# Fitting a helical minibinder to the strands of a GOLD domain protein

An exposed beta sheet poses an awkward chemical problem. Greasy side chains lie among hydroxyls, charges and backbone groups that water already serves well, so a binder has to cover the former without stranding the latter. Here that surface belongs to a GOLD domain-containing protein from Bacteroidota, and the binder is a helical miniprotein of 94 residues.

Target sequence: MRNSYLIFALFAIFIMNNNAAKAQSGQELVDLCNIIADDATYLKDFQVKLDAAKPGEEKPNMKFSVVLSKSTQYRFSICNSKDYTGKAIVSLYDNNRLLGTNYLVATGKNYPFFDFKCQSTGVYHIFIDFKEGEQGLAVVLLSFVQKL

Starting binder sequence: SIILKLIRETGKEAGKDKDDTEVFVKAMDQNIEQEKNPENIKLVEKQLKIMLDAVKSGKAKDKKFQKDMAKELKKNHSQLFAALAQLFQFLILN

Predicted structure:
């Protein structure tokens, strides 16, 4: 009976650690994504969690802005959480013009990364949603590959 | 501000295009304005002083210095440090 308090306290600590581990799952995915981008220098990550699209509604999305410099090759790496079926689609724009994506419409294939050879210093826009509007959790990693 | 002056001076010392440098100056100014933690502003200033000194001394071309700084900047997940990481790429890696 007196050892029950120690068991109860250990369960409480375990519950708190699970919440901390769940809060770290996004960072764990960032760390895994950095391993995949091994030859590139990390610049920024974008953690994206989106609910499934509701019937008759547009797919949920997130938008980000970054400054990219001319004469530079960048890499956008996409790492999807195994906890969800959603496959992230990343699209890069300079205004309304599509400059790059990890999604090939002709085959319906999601690629784990794409590179962008930047020709003009300026503000670029990153659009992220999930294939078919499925629920997903992903990290998109922006890395420096090389000077051109 | 001191940070914007440091960016301009480092860009000049690194031989960067003045118009390109001003794109990063504008972006940093906006990020400073939105930053809620004044300690992050102090940390950015510190890192920019390190970058300027590295460019002046030639240490900025050292691969170990570049890798060590990239790892240091990654530790802070603020939007201000994301802007700083992009500046690091522009001023040092490029």

The binder's fifth helix lies across target L43, Y74 and F144, while its second helix meets target V67, K70 and T121. Every structure and binding outcome here is predicted, and none is measured. Each step mutates the running best, initially the starting design. Target residues are always labelled as such, and all others are the binder's.

## Step 1: Q89L

Predicted binding strength for the Q89L variant is far lower than for the running best. Q89, on helix 5, rests against target L43, Y74 and F144 and hydrogen bonds to target S69 and Y74. Leucine cannot make those bonds, which may matter, but the variant has no reliable docked structure to inspect. Glutamine stays.

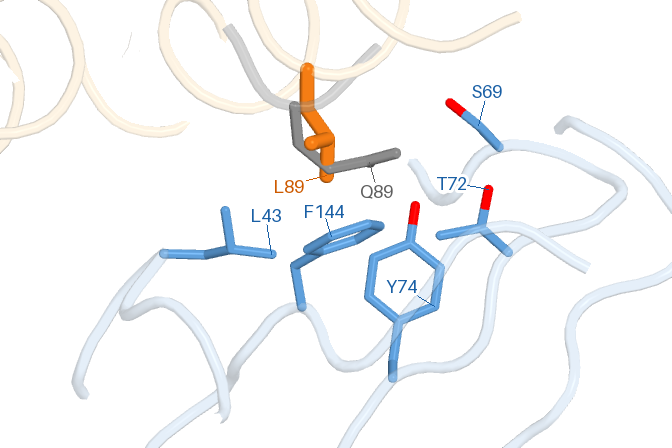
Q89L beside target L43, S69, Y74 and F144, with the old side chain gray, the new one orange and target residues blue. Here and below, any dashes link polar atoms that lie close in one sampled model; the text follows the consensus of the predictions, so the two can differ.

## Step 2: Q89Y

Q89Y is expected to weaken the complex severely. Tyrosine can hydrogen bond, but its hydroxyl sits beyond a large, rigid ring that plausibly overfills the space glutamine occupies. Again no convincing binding mode emerges, and the mutation is dropped.

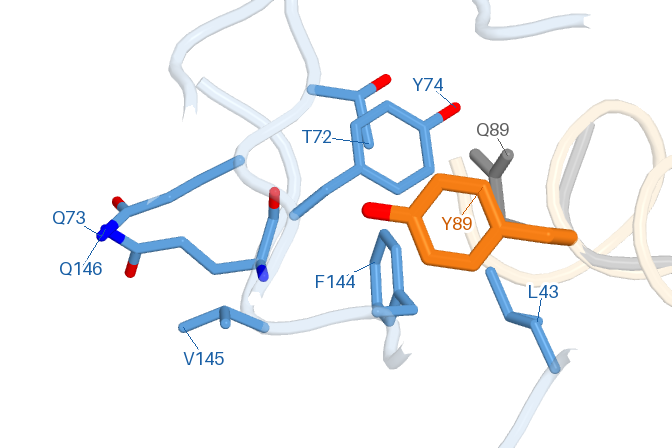
Q89Y laid onto the earlier pose, near target L43, Y74 and F144.

## Step 3: N94D

Under N94D, computed affinity falls sharply. N94, the binder's last residue, hydrogen bonds to target T72 and makes a backbone hydrogen bond with target K147. Aspartate has nearly the same shape, but its side chain cannot donate a hydrogen bond and adds charge beside the terminal carboxylate. Either could explain why the variant cannot be placed with confidence. Asparagine stays.

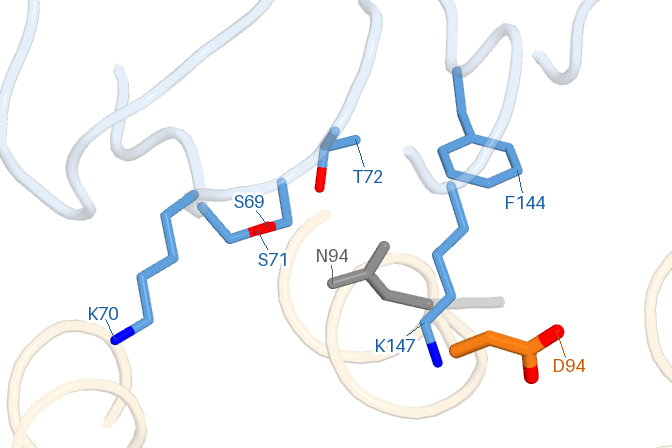
N94D overlaid on the earlier pose, with target K70, S71, T72 and K147.

## Step 4: Q86L

The Q86L variant is predicted to bind more strongly than the running best. Q86, on helix 5, hydrogen bonds to the backbone of target V67, whereas leucine settles against target L43 and V66. Burying those nonpolar side chains apparently outweighs the lost bond. Elsewhere, L93 gains target S71 and K147, while Q89 loses target L43 and helix 2 sheds some packing. L86 is carried forward.

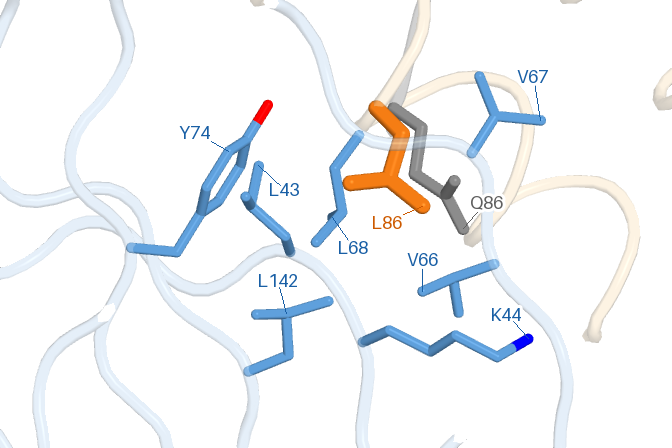
Q86L among target L43, V66, V67 and L142.

## Step 5: L86I

L86I is expected to make the complex much weaker. Isoleucine touches target L43 and V66 just as leucine does, so the contacts do not explain a loss this large. Branching next to the backbone may fit this spot poorly or strain the helix. Leucine stays.

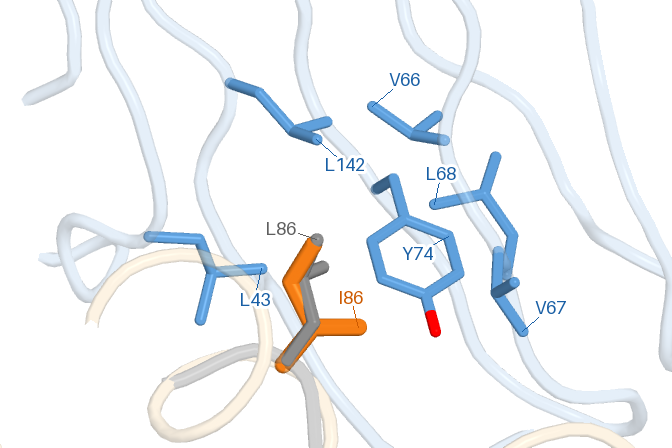
L86I next to target L43, V66 and L68.

## Step 6: L93A

With L93A, modelled affinity goes down. L93, near the end of helix 5, leans on target S71 and K147, and alanine keeps only the lysine contact. A methyl group probably covers too little of this edge of the site, so L93 is retained.

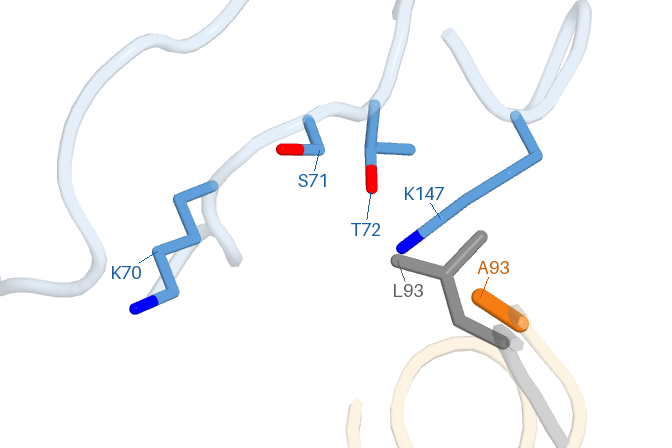
L93A with target S71, T72 and K147.

## Step 7: Q89I

Computed binding strength for Q89I is higher than for the running best. With L86 present, Q89 packs only against target F144. Isoleucine reaches target L43 as well, plausibly forming a continuous hydrophobic patch with L86. H77 also picks up target Y42, although N94 loses its backbone bond with target K147.

The contrast with Q89L may reflect side chain shape, but that variant still has Q86, so shape and background cannot be separated. I89 joins L86 in the running best.

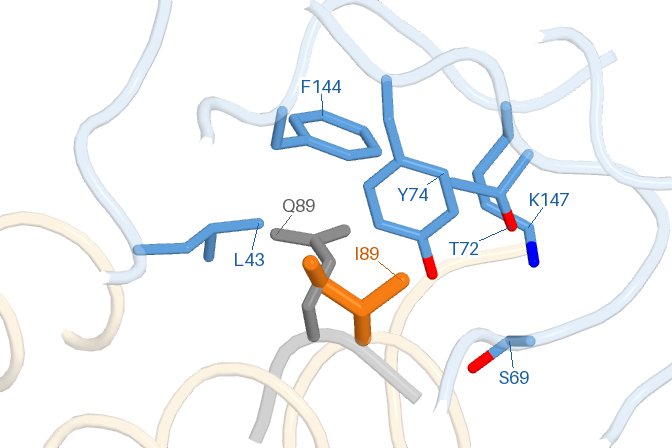
Q89I facing target L43, Y74 and F144.

## Step 8: F24R

F24R is predicted to destabilize the complex badly. F24, on helix 2, lies against target V67. Arginine replaces that ring with a flexible, charged group, presumably a poor partner for valine and an unwelcome neighbor for target K70. No dependable pose results, and F24 stays.

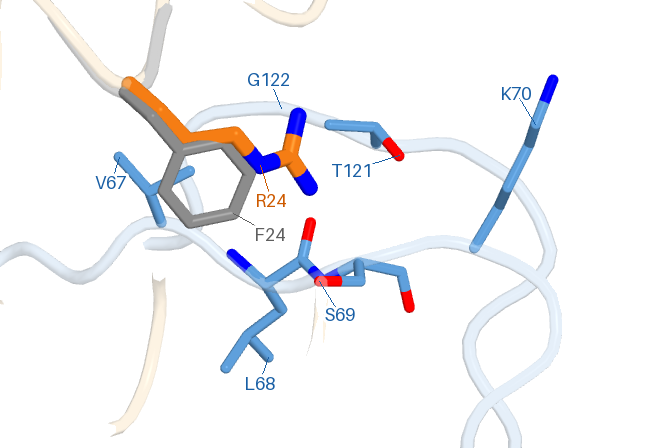
R24 from F24R placed on the earlier pose, near target V67, K70 and T121.

## Step 9: Q79L

Under Q79L, predicted affinity drops steeply. Q79, early in helix 5, hydrogen bonds to target K44, which leucine only grazes. A new hydrogen bond from H77 to target Y42 does not rescue the variant. The lysine seems to need a polar partner, and Q79 is kept.

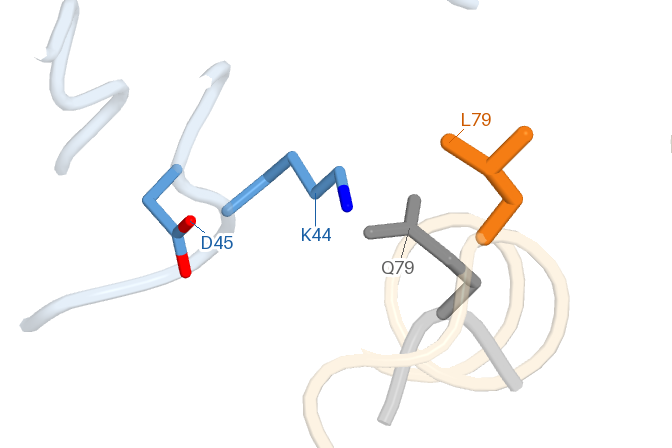
Q79L beside target K44 and D45.

## Step 10: L86A

Modelled binding for L86A is weaker than for the running best. Leucine sits against target L43, while alanine hardly reaches target L43 or V67, probably leaving the patch underfilled. F90 and L93 also lose contacts, though H77 and N94 gain hydrogen bonds. L86 stays.

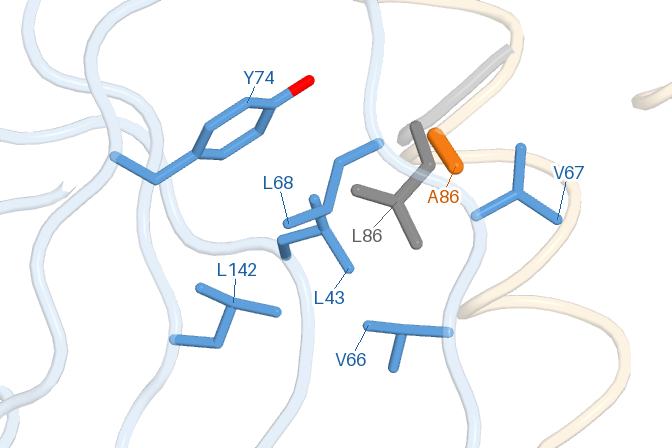
L86A over target L43, V66 and V67.

## Step 11: N31Q

N31Q is expected to weaken the complex. Neither amide makes lasting contact with the target from this helix 2 position, so direct contacts offer no explanation. H77 loses target Y42 and L93 loses target K147, which could reflect an indirect effect on how the helices sit. N31 is retained.

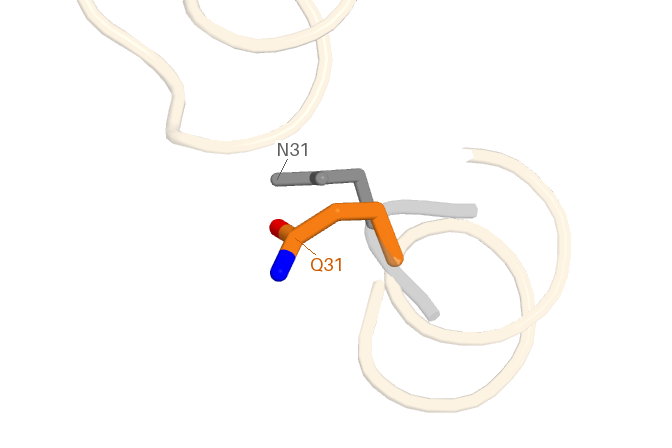
N31Q, with no target residue close enough to be drawn.

## Step 12: L86M

With L86M, computed affinity declines. Methionine gives up target L43 and reaches target K44, V66 and L142 instead. Wider reach need not mean better packing: the lost contact may be the more useful one, and a flexible chain costs more entropy to hold still. Leucine remains.

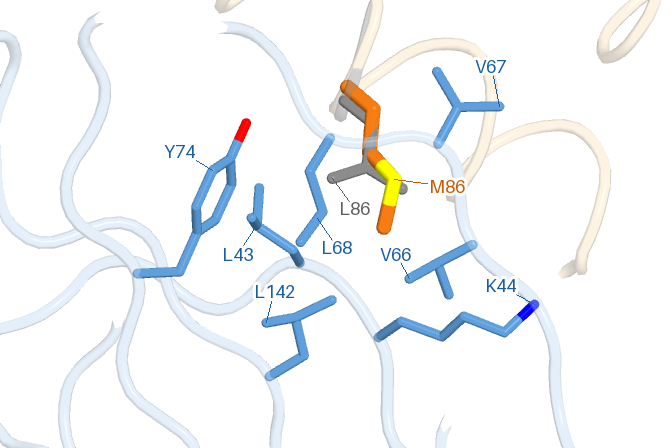
L86M amid target L43, K44, V66 and L142.

## Step 13: F24Y

Predicted binding for F24Y is far below that of the running best. The ring still meets target V67, and the added hydroxyl hydrogen bonds to target S69. That bond may not repay the cost of stripping water from the hydroxyl. H77 and L93 also lose packing, though the contacts do not clearly account for so large a drop. F24 stays.

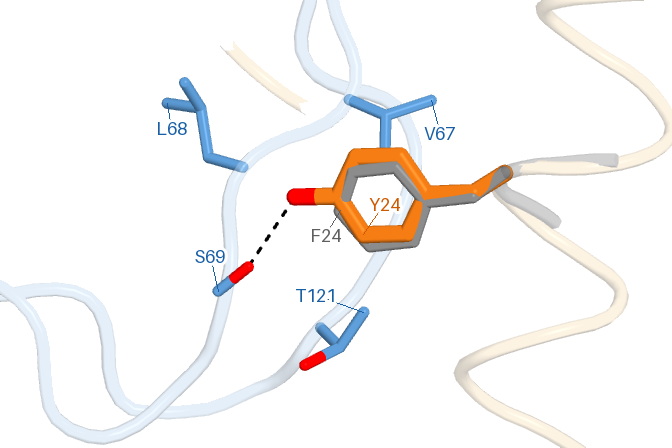
F24Y near target V67, S69 and T121.

## Step 14: F90R

F90R is expected to weaken the complex greatly. Both side chains touch target S69 from helix 5, but with arginine the binder shifts. V23 leaves target G122, H77 leaves target Y42, and Q79 loses its bond to target K44. Positive charge near target K70 is a possible cause. The mutation is dropped.

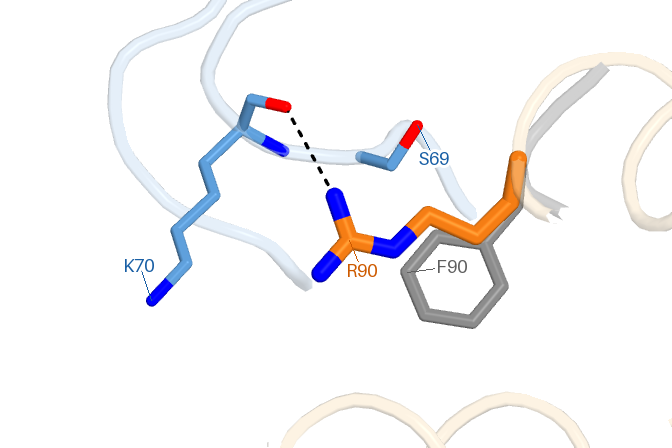
F90R by target S69 and K70, with the old binder laid onto the new pose.

## Step 15: F24M

Under F24M, modelled affinity falls a long way. Methionine keeps the contact with target V67, and A27 now joins it there, but H77 and L93 lose packing. Taken with arginine and tyrosine, this suggests that the position needs a side chain that is both flat and nonpolar. Phenylalanine stays.

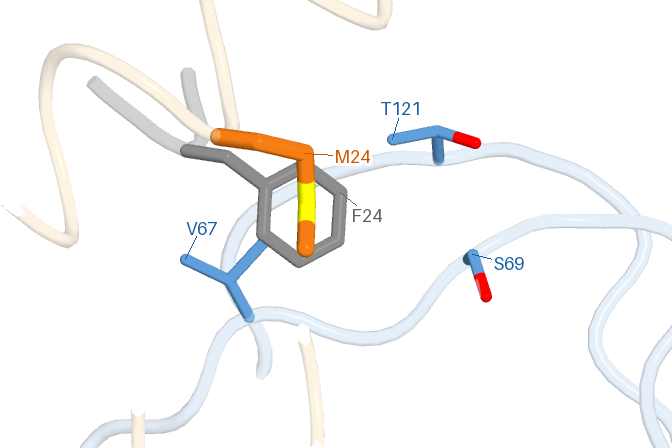
F24M alongside target V67, S69 and T121.

## Step 16: F90L

The F90L variant is computed to bind less strongly than the running best. Phenylalanine covers target S69, a loop residue that leucine only brushes. Since both side chains are nonpolar, the loss probably comes from leucine's shorter reach and smaller surface. N94 gains hydrogen bonds without making up the difference, and F90 is kept.

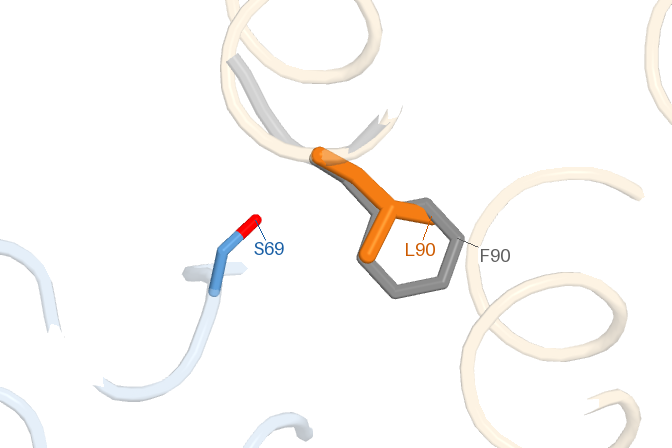
F90L opposite target S69.

## Step 17: A85E

A85E is predicted to leave the complex far weaker. A85, on helix 5, only just touches target L43, but light contact does not imply spare room. Glutamate likely forces bulk and charge against a hydrophobic side chain, and the variant finds no trustworthy docking position. Alanine stays.

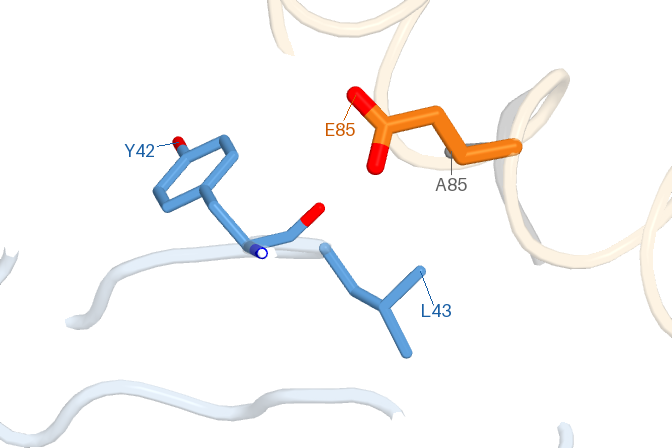
A85E superimposed on the earlier pose, by target Y42 and L43.

## Step 18: I89V

Under I89V, predicted affinity goes up. Valine keeps target L43 and F144 and adds target Y74, despite being a carbon smaller. N94 gains hydrogen bonds to target T72 and the backbone of target K70 and S71, while H77 loses target Y42 and L93 loses target K147. The smaller side chain may let the end of helix 5 seat more closely. V89 is kept.

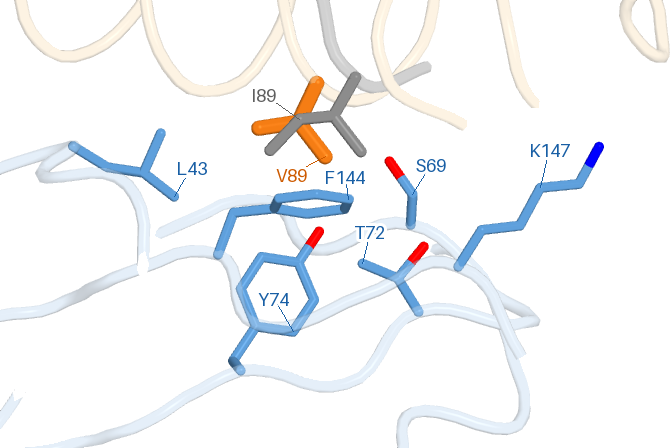
I89V against target L43, Y74 and F144.

## The design with Q86L and Q89V

The best design overall differs from the start by Q86L and Q89V, and its predicted binding is far stronger, with a confidently modelled interface.

Final binder sequence: SIILKLIRETGKEAGKDKDDTEVFVKAMDQNIEQEKNPENIKLVEKQLKIMLDAVKSGKAKDKKFQKDMAKELKKNHSQLFAALALLFVFLILN

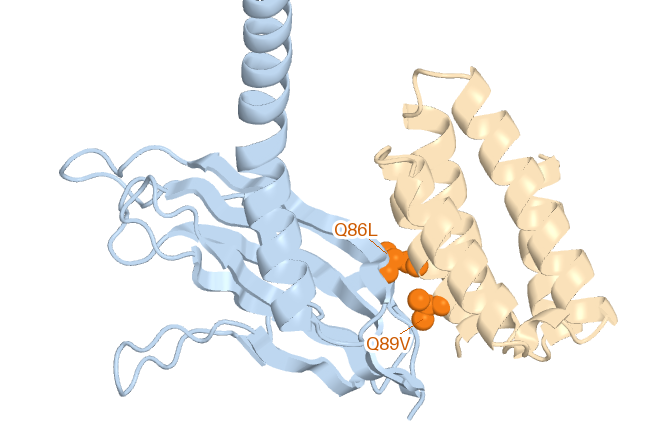
The whole final complex, with the target pale blue, the binder pale orange and the Q86L and Q89V side chains as orange spheres.

## What this target wants from a binder

The predictions favor a closely fitted hydrophobic face on helix 5, covering target L43, V66, Y74 and F144. That means a small alanine at 85, leucine at 86 and, alongside that leucine, a compact valine at 89. Phenylalanine is preferred at 24 over target V67 and at 90 over target S69, with leucine at 93 covering the edge.

Around this core, they favor polar partners: glutamine at 79 near target K44, although that bond is absent from the final model, and asparagine at 94 for target K70, S71 and T72. D20 forms a salt bridge with target K70 in both the starting and final models, but no step tests it.

The changes to avoid, by these predictions, are new charges at 24, 85, 90 or 94, a hydroxyl at 24, a bulky ring at 89, a hydrophobe at 79 and trimmed side chains at 86, 90 or 93. Even conservative swaps need checking, since isoleucine at 86 touches the same target residues as leucine and is still predicted to bind far more weakly.